Scientist: The target is bacterial small ribosomal subunit protein bS20: MANHPSAIKRQRQDKKRRLRNKSCRSTINTTVKKIFSSVEEKDNDGIQLYYKQAIARIDSAVTKGILHRNTASRRISRLTKKVNSLSS

The starting minibinder is: SIPEIIVEQIKRILRSKDGPSPRTKRRVENILKELEENVGNEEMVIELLSNMLDILEEKTSSPKDLKIIKKLIRIVDAL

Modelled complex:
Amino acid sequence: MANHPSAIKRQRQDKKRRLRNKSCRSTINTTVKKIFSSVEEKDNDGIQLYYKQAIARIDSAVTKGILHRNTASRRISRLTKKVNSLSS
Amino acid sequence: SIPEIIVEQIKRILRSKDGPSPRTKRRVENILKELEENVGNEEMVIELLSNMLDILEEKTSSPKDLKIIKKLIRIVDAL
């Protein structure tokens, strides 16, 4: 038998979770791109808005178990440094 | 390539006798599948590698494997 019934259920649930996680990561990346577009347009309100949204989405990913706390912390640090250097 | 080498080391740790629990193995294996789906996205590959290594650093008790994991984290952080 190629697959056990409980293994089929687990496989479907794993695929659904991976799609949710991929969508979450994609949304973080899109939000980050909006920060940099706002920098290019000299839109200071947009920079602050999308920066706060990106941090919130990264923190939410940690709460949901999508992203390890240490991975998120390093990503937030790198984002903050880049935004500060580009906005000065 | 460096990411391929790191993936192979992660797989070796998952197969280790003193490897992580079945729950941790499933969690990391799901991230490996996600990585395979995003091979062309360099930024995503780096994030997924970091995520797997941080999970393994927390969940691996083998001193030998832990040394390898910490070295790999430094390599990924330099990418």

Colleague: All structures and binding outcomes here are computational predictions, and none has been measured.

Scientist: What does E58→K do in the binder's third helix?

Colleague: It is predicted to be very harmful. E58 hydrogen-bonds to the target's H68, and with lysine the binder has no reliable placement. Reversing the charge probably costs that bond and adds repulsion from a basic target.

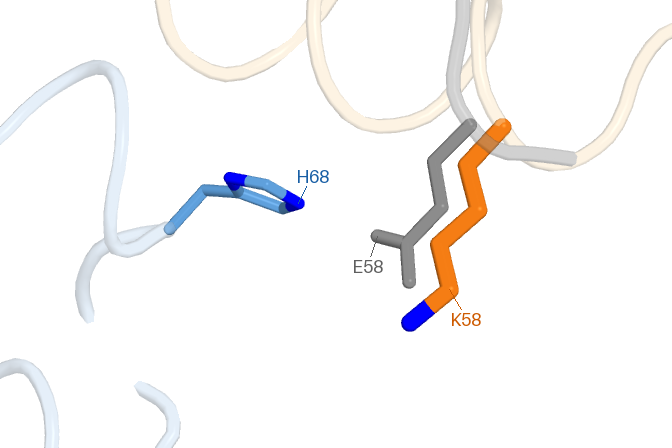
E58→K is shown beside target H68, with the old side chain gray, the new one orange and target residues blue. The close-ups each come from a single predicted structure, whose polar contacts are dashed; the text follows the consensus of the predictions, so the two can differ.

Scientist: And S50→H/I55→H, in the same helix?

Colleague: The pair is predicted to be harmful. S50 lightly touches the target's T71 and R74, and I55 grazes its H68. With two histidines, the binding arrangement becomes uncertain. The rings may crowd this patch, though neither can be blamed individually.

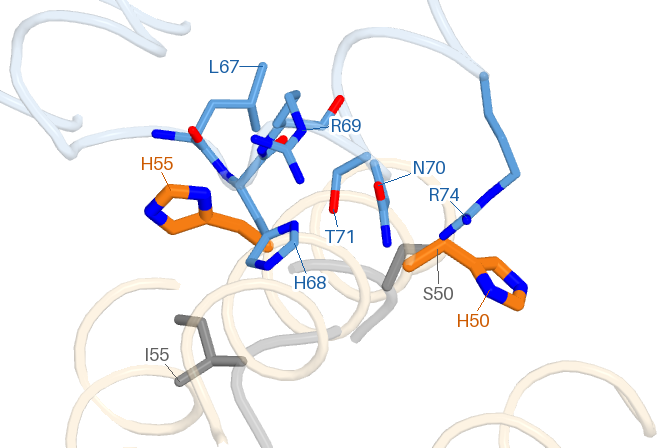
S50→H/I55→H is laid onto the earlier design's pose, near target H68, T71 and R74.

Scientist: What about N51→L, also in helix 3?

Colleague: The prediction is that it is very harmful. N51 hydrogen-bonds to the target's loop backbone at I66 and H68 and rests against L67. Leucine is similar in size, but its side chain cannot make hydrogen bonds, which may be why no convincing complex emerges.

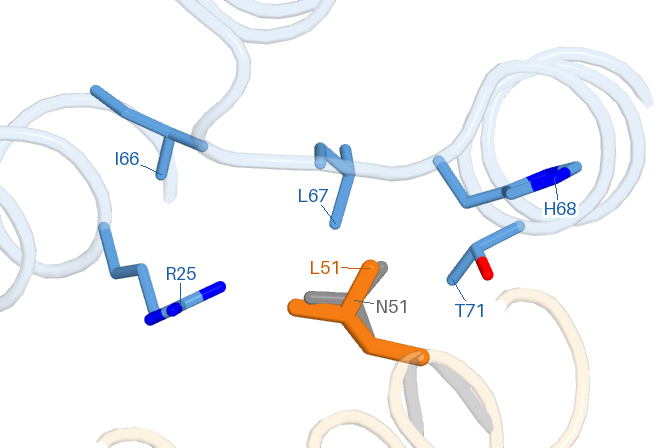
N51→L is overlaid on the earlier pose, beside target I66, L67 and H68.

Scientist: How does D54→L fare, one turn along?

Colleague: It too is predicted to be very harmful. D54 nestles against the target's H68 and N70, hydrogen-bonds to both the backbone and side chain of T71, and forms a salt bridge with R74. The variant has no dependable pose, presumably because leucine cannot sustain that polar network.

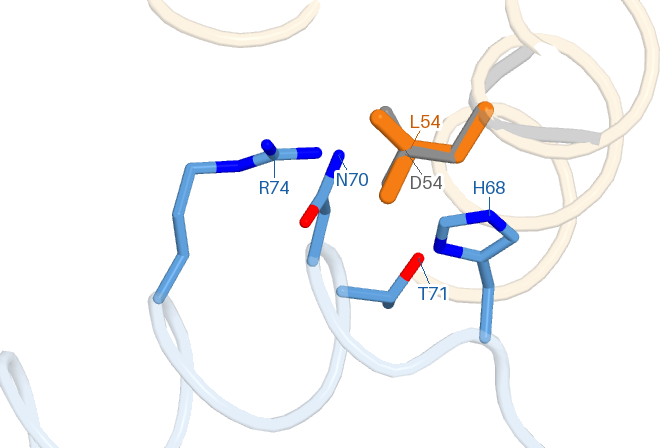
D54→L is placed on the earlier pose, among target H68, N70, T71 and R74.

Scientist: What happens with I31→L/M44→I, in helices 2 and 3?

Colleague: Together they are predicted to be helpful, and this variant replaces the start as the best design so far. I31 has no steady target contact, whereas L31 just reaches the target's R25. M44 lies against that arginine, while I44 brushes it along with neighboring S26 and N29. The fit around R25 may improve, but this variant cannot separate the two mutations.

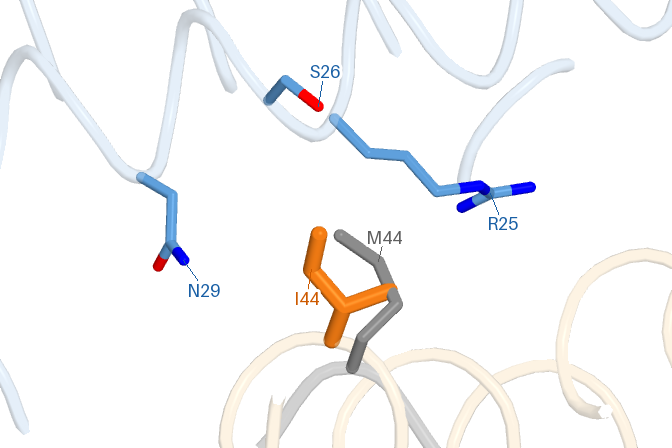
M44→I is shown with target R25, S26 and N29.

Scientist: On that background, what does N51→D do?

Colleague: It is predicted to be severely harmful. Here N51 bonds to the target backbone at I66 and H68, and its own backbone bonds to target T71. Aspartate leaves the binder without a trustworthy placement. It keeps the shape but adds a charge and lacks the amide's hydrogen-bond donor, suggesting that this site prefers a neutral amide.

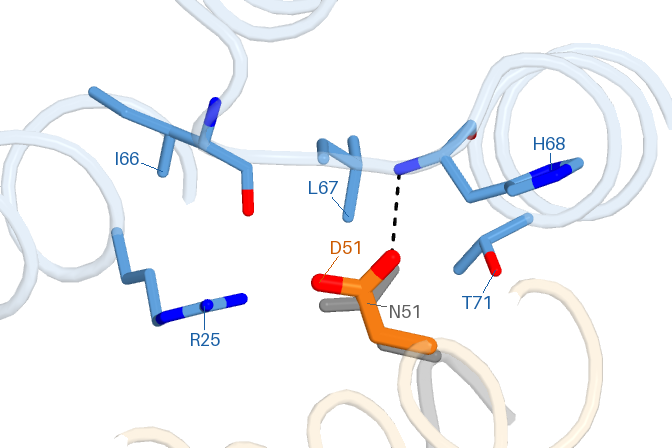
N51→D is shown with target I66, L67, H68 and T71.

Scientist: And S50→N/N51→E?

Colleague: That combination comes out as very harmful in the prediction. S50 sits against target T71 and bonds to it through the binder backbone, while N50 only skims T71, R74 and R78. E51 bonds to the target's H68 backbone and T71, but not to I66. The binder's E47 also loses its salt bridge to target R25, and new contacts with target K22 apparently do not compensate. Losing the amide at 51 is a plausible cause, though N50 may contribute.

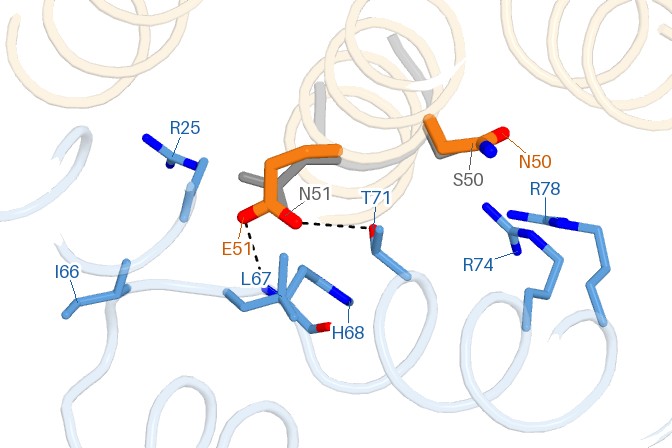
S50→N/N51→E is shown near target I66, H68, T71, R74 and R78.

Scientist: What if L31→I restores the original residue?

Colleague: The reversal is predicted to be harmful. The light contact with target R25 disappears. Because I44 stays, this isolates a benefit from leucine, whose branching may suit the reach toward R25 or the binder's own packing. L31 is retained.

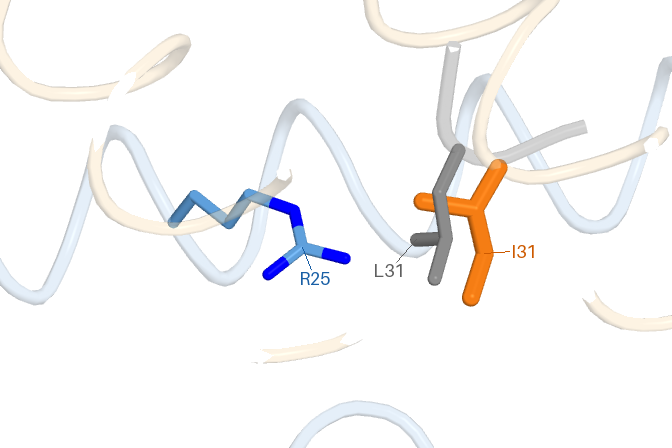
L31→I is shown with target R25.

Scientist: How about R27→Q in helix 2?

Colleague: It is predicted to be helpful, and joins the best design so far. R27 grazes target G65, while Q27 makes no lasting contact, and the backbone bonds from binder S50 and N51 to target T71 drop out. Those contacts do not explain the gain. Removing a positive charge may ease repulsion from the target.

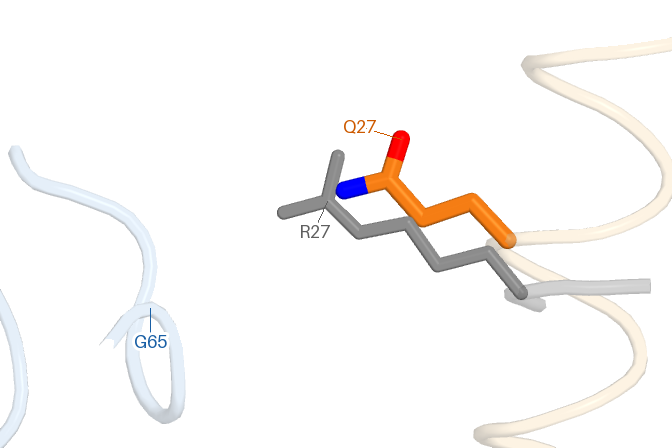
R27→Q is shown near target G65.

Scientist: What does D54→L do with Q27 in place?

Colleague: Again it is predicted to be very harmful. D54 still bonds to target T71 and pairs with R74, and leucine again yields no credible complex. The mutations elsewhere do not seem to reduce the need for this network.

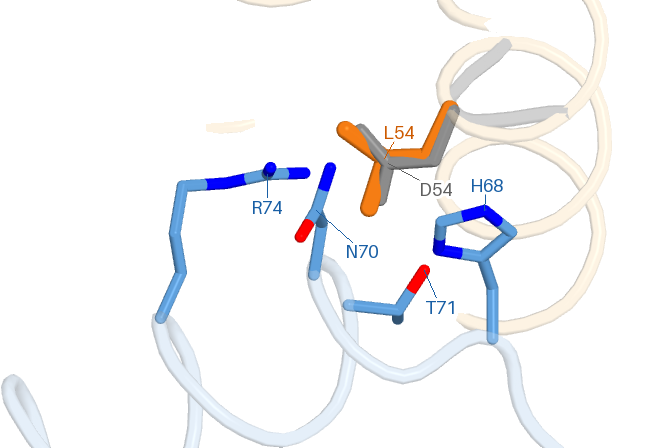
D54→L is superimposed on the earlier pose, with target H68, N70, T71 and R74.

Scientist: And R26→Y/L48→M, in helices 2 and 3?

Colleague: This pair is predicted to be harmful. R26 sits near the like-charged target R10, while Y26 lightly touches the target's R10 and D14. M48 rests on target R25 as L48 does. However, binder K33 and E34 lose their packing against target R18, as does binder E47 against R25. These losses may outweigh any charge relief, but which mutation causes them is unresolved.

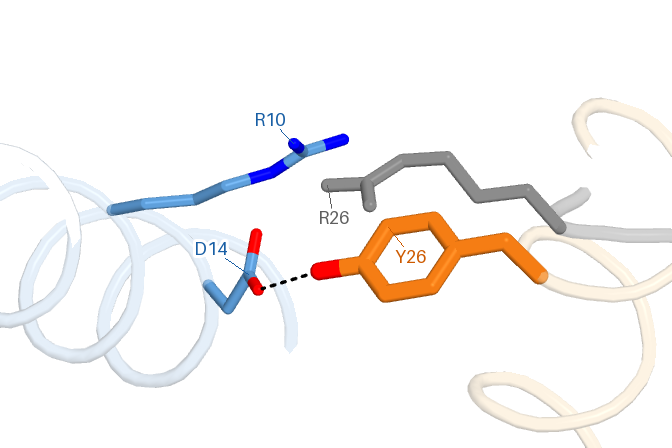
R26→Y is shown with target R10 and D14.

Scientist: What comes of N38→S/N51→E?

Colleague: A strongly harmful effect is predicted. N38, in helix 2, leans on target K22, and the shorter serine loses that contact. E51 again bonds to target H68 and T71 but misses the I66 backbone. Helix 2 gains some contacts, while binder E37 loses its salt bridge to target R18, and binder I44 and E47 stop packing against R25. The result fits the other replacements of N51, although S38 could share the blame.

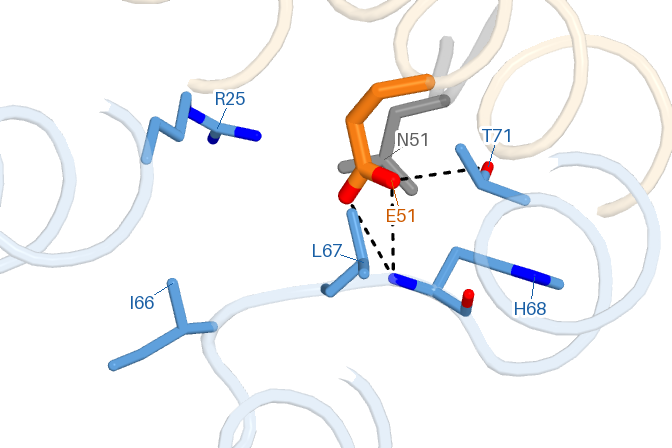
N51→E is shown with target R25, I66, L67, H68 and T71.

Scientist: What about N41→D, in the loop between those helices?

Colleague: That mutation is predicted to be helpful and is carried forward. Neither residue contacts the target steadily. Elsewhere, binder N38 gains a hydrogen bond to target K22, and binder D77 loses its packing against target R74. The benefit is probably indirect, through loop geometry or added negative charge.

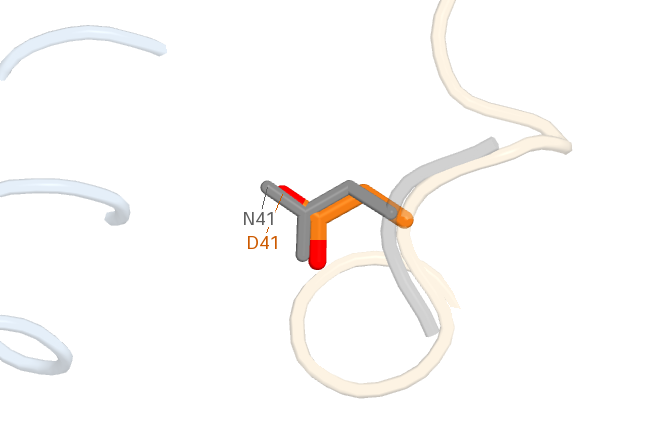
N41→D is shown with no target residue close enough to be drawn.

Scientist: And the same substitution nearby, N38→D?

Colleague: There it is predicted to be harmful. N38 lies against target K22 and hydrogen-bonds to it, whereas D38 hardly reaches it. Aspartate could in principle pair with lysine, but no salt bridge appears, so extra negative charge seems a poor substitute for a well-placed amide.

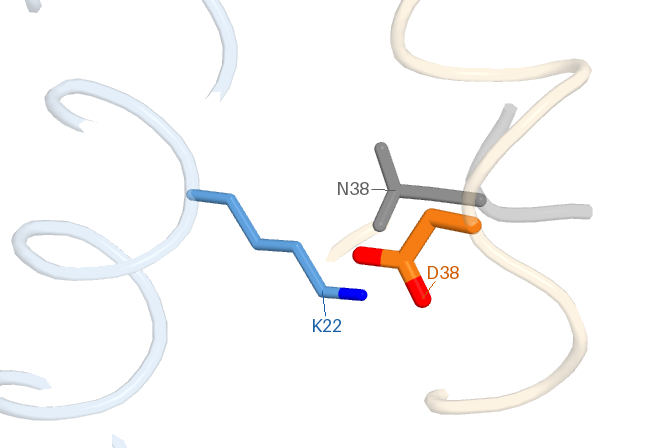
N38→D is shown beside target K22.

Scientist: How does E43→Y do in helix 3?

Colleague: Tyrosine is predicted to be harmful. E43 touches and hydrogen-bonds to target N29. Y43 lies against the target's N29 and R75 without that bond, suggesting that the ring's added contact does not repay the lost bond and charge.

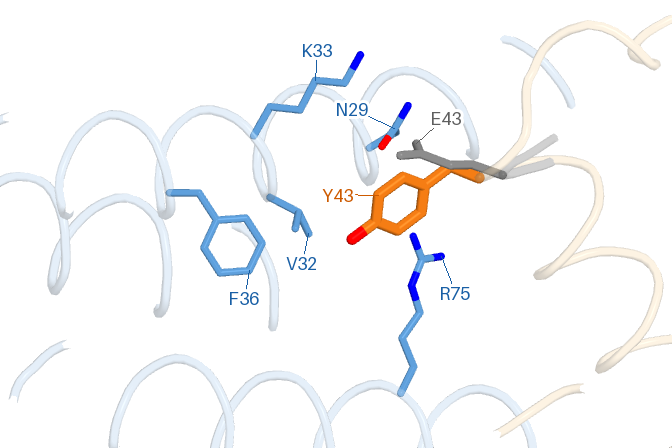
E43→Y is shown with target N29, V32, K33, F36 and R75.

Scientist: What about E34→D/I44→Y, in helices 2 and 3?

Colleague: They are predicted to be very harmful together. E34 forms a salt bridge with target R25, while the shorter D34 pairs with target R18 instead. Y44 rests on R25 as I44 does. Binder K33 and E37 lose their packing against R18, and binder N38 against target K22. Shorter reach or added bulk could be unsettling helix 2, and this variant cannot tell us which.

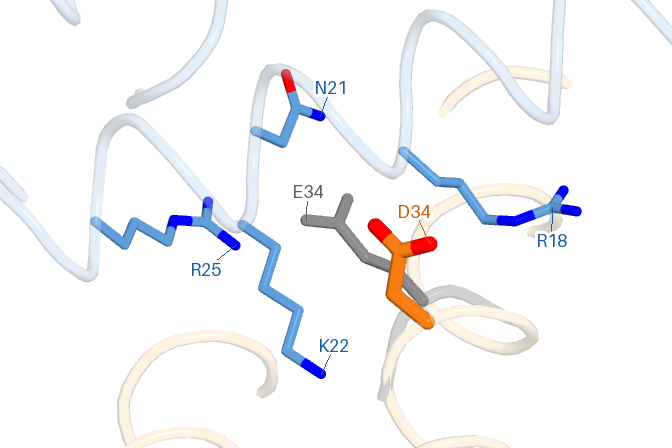
E34→D is shown with target R18, N21, K22 and R25.

Scientist: Which design is best overall?

Colleague: The one carrying R27→Q/I31→L/N41→D/M44→I. As a set, these mutations are predicted to be very helpful relative to the start, and the interface is modelled with confidence. Its sequence is: SIPEIIVEQIKRILRSKDGPSPRTKRQVENLLKELEENVGDEEIVIELLSNMLDILEEKTSSPKDLKIIKKLIRIVDAL

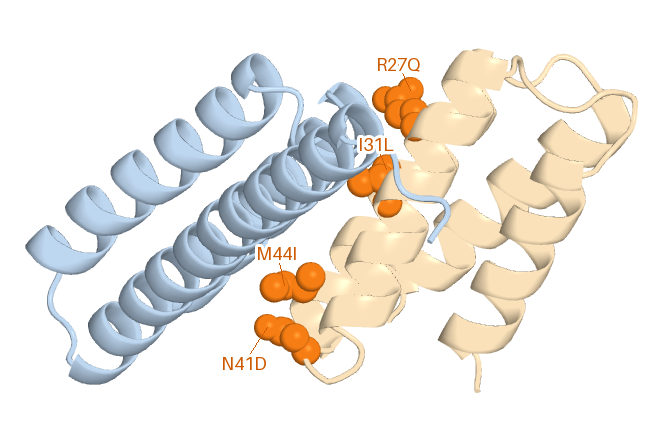
The whole final complex is shown with the target pale blue, the binder pale orange and side chains that differ from the start as orange spheres.

Scientist: So what does this target want from a binder?

Colleague: The predictions favor precise polar contacts from helix 3. They call for asparagine at 51, which in the final design bonds to the target's H68 backbone and T71, aspartate at 54 for target T71 and R74, and glutamate at 58 for target H68.

Around that center, acidic side chains meet the target's arginines: binder E34 pairs with R25, E37 with R18, E47 with R25 and R75, and D77 with R74 and R78, though no variant isolates these pairs. The binder's hydrophobic I44 and L48 lie against target R25, with leucine preferred at nearby 31. Binder N38 and E43 supply hydrogen bonds to target K22 and N29, respectively. Away from direct contact, the predictions favor less positive charge, as with Q27 and D41.

They argue against replacing N51, putting leucine at 54, reversing the charge at 58, or trading an existing hydrogen bond for bulk or charge alone.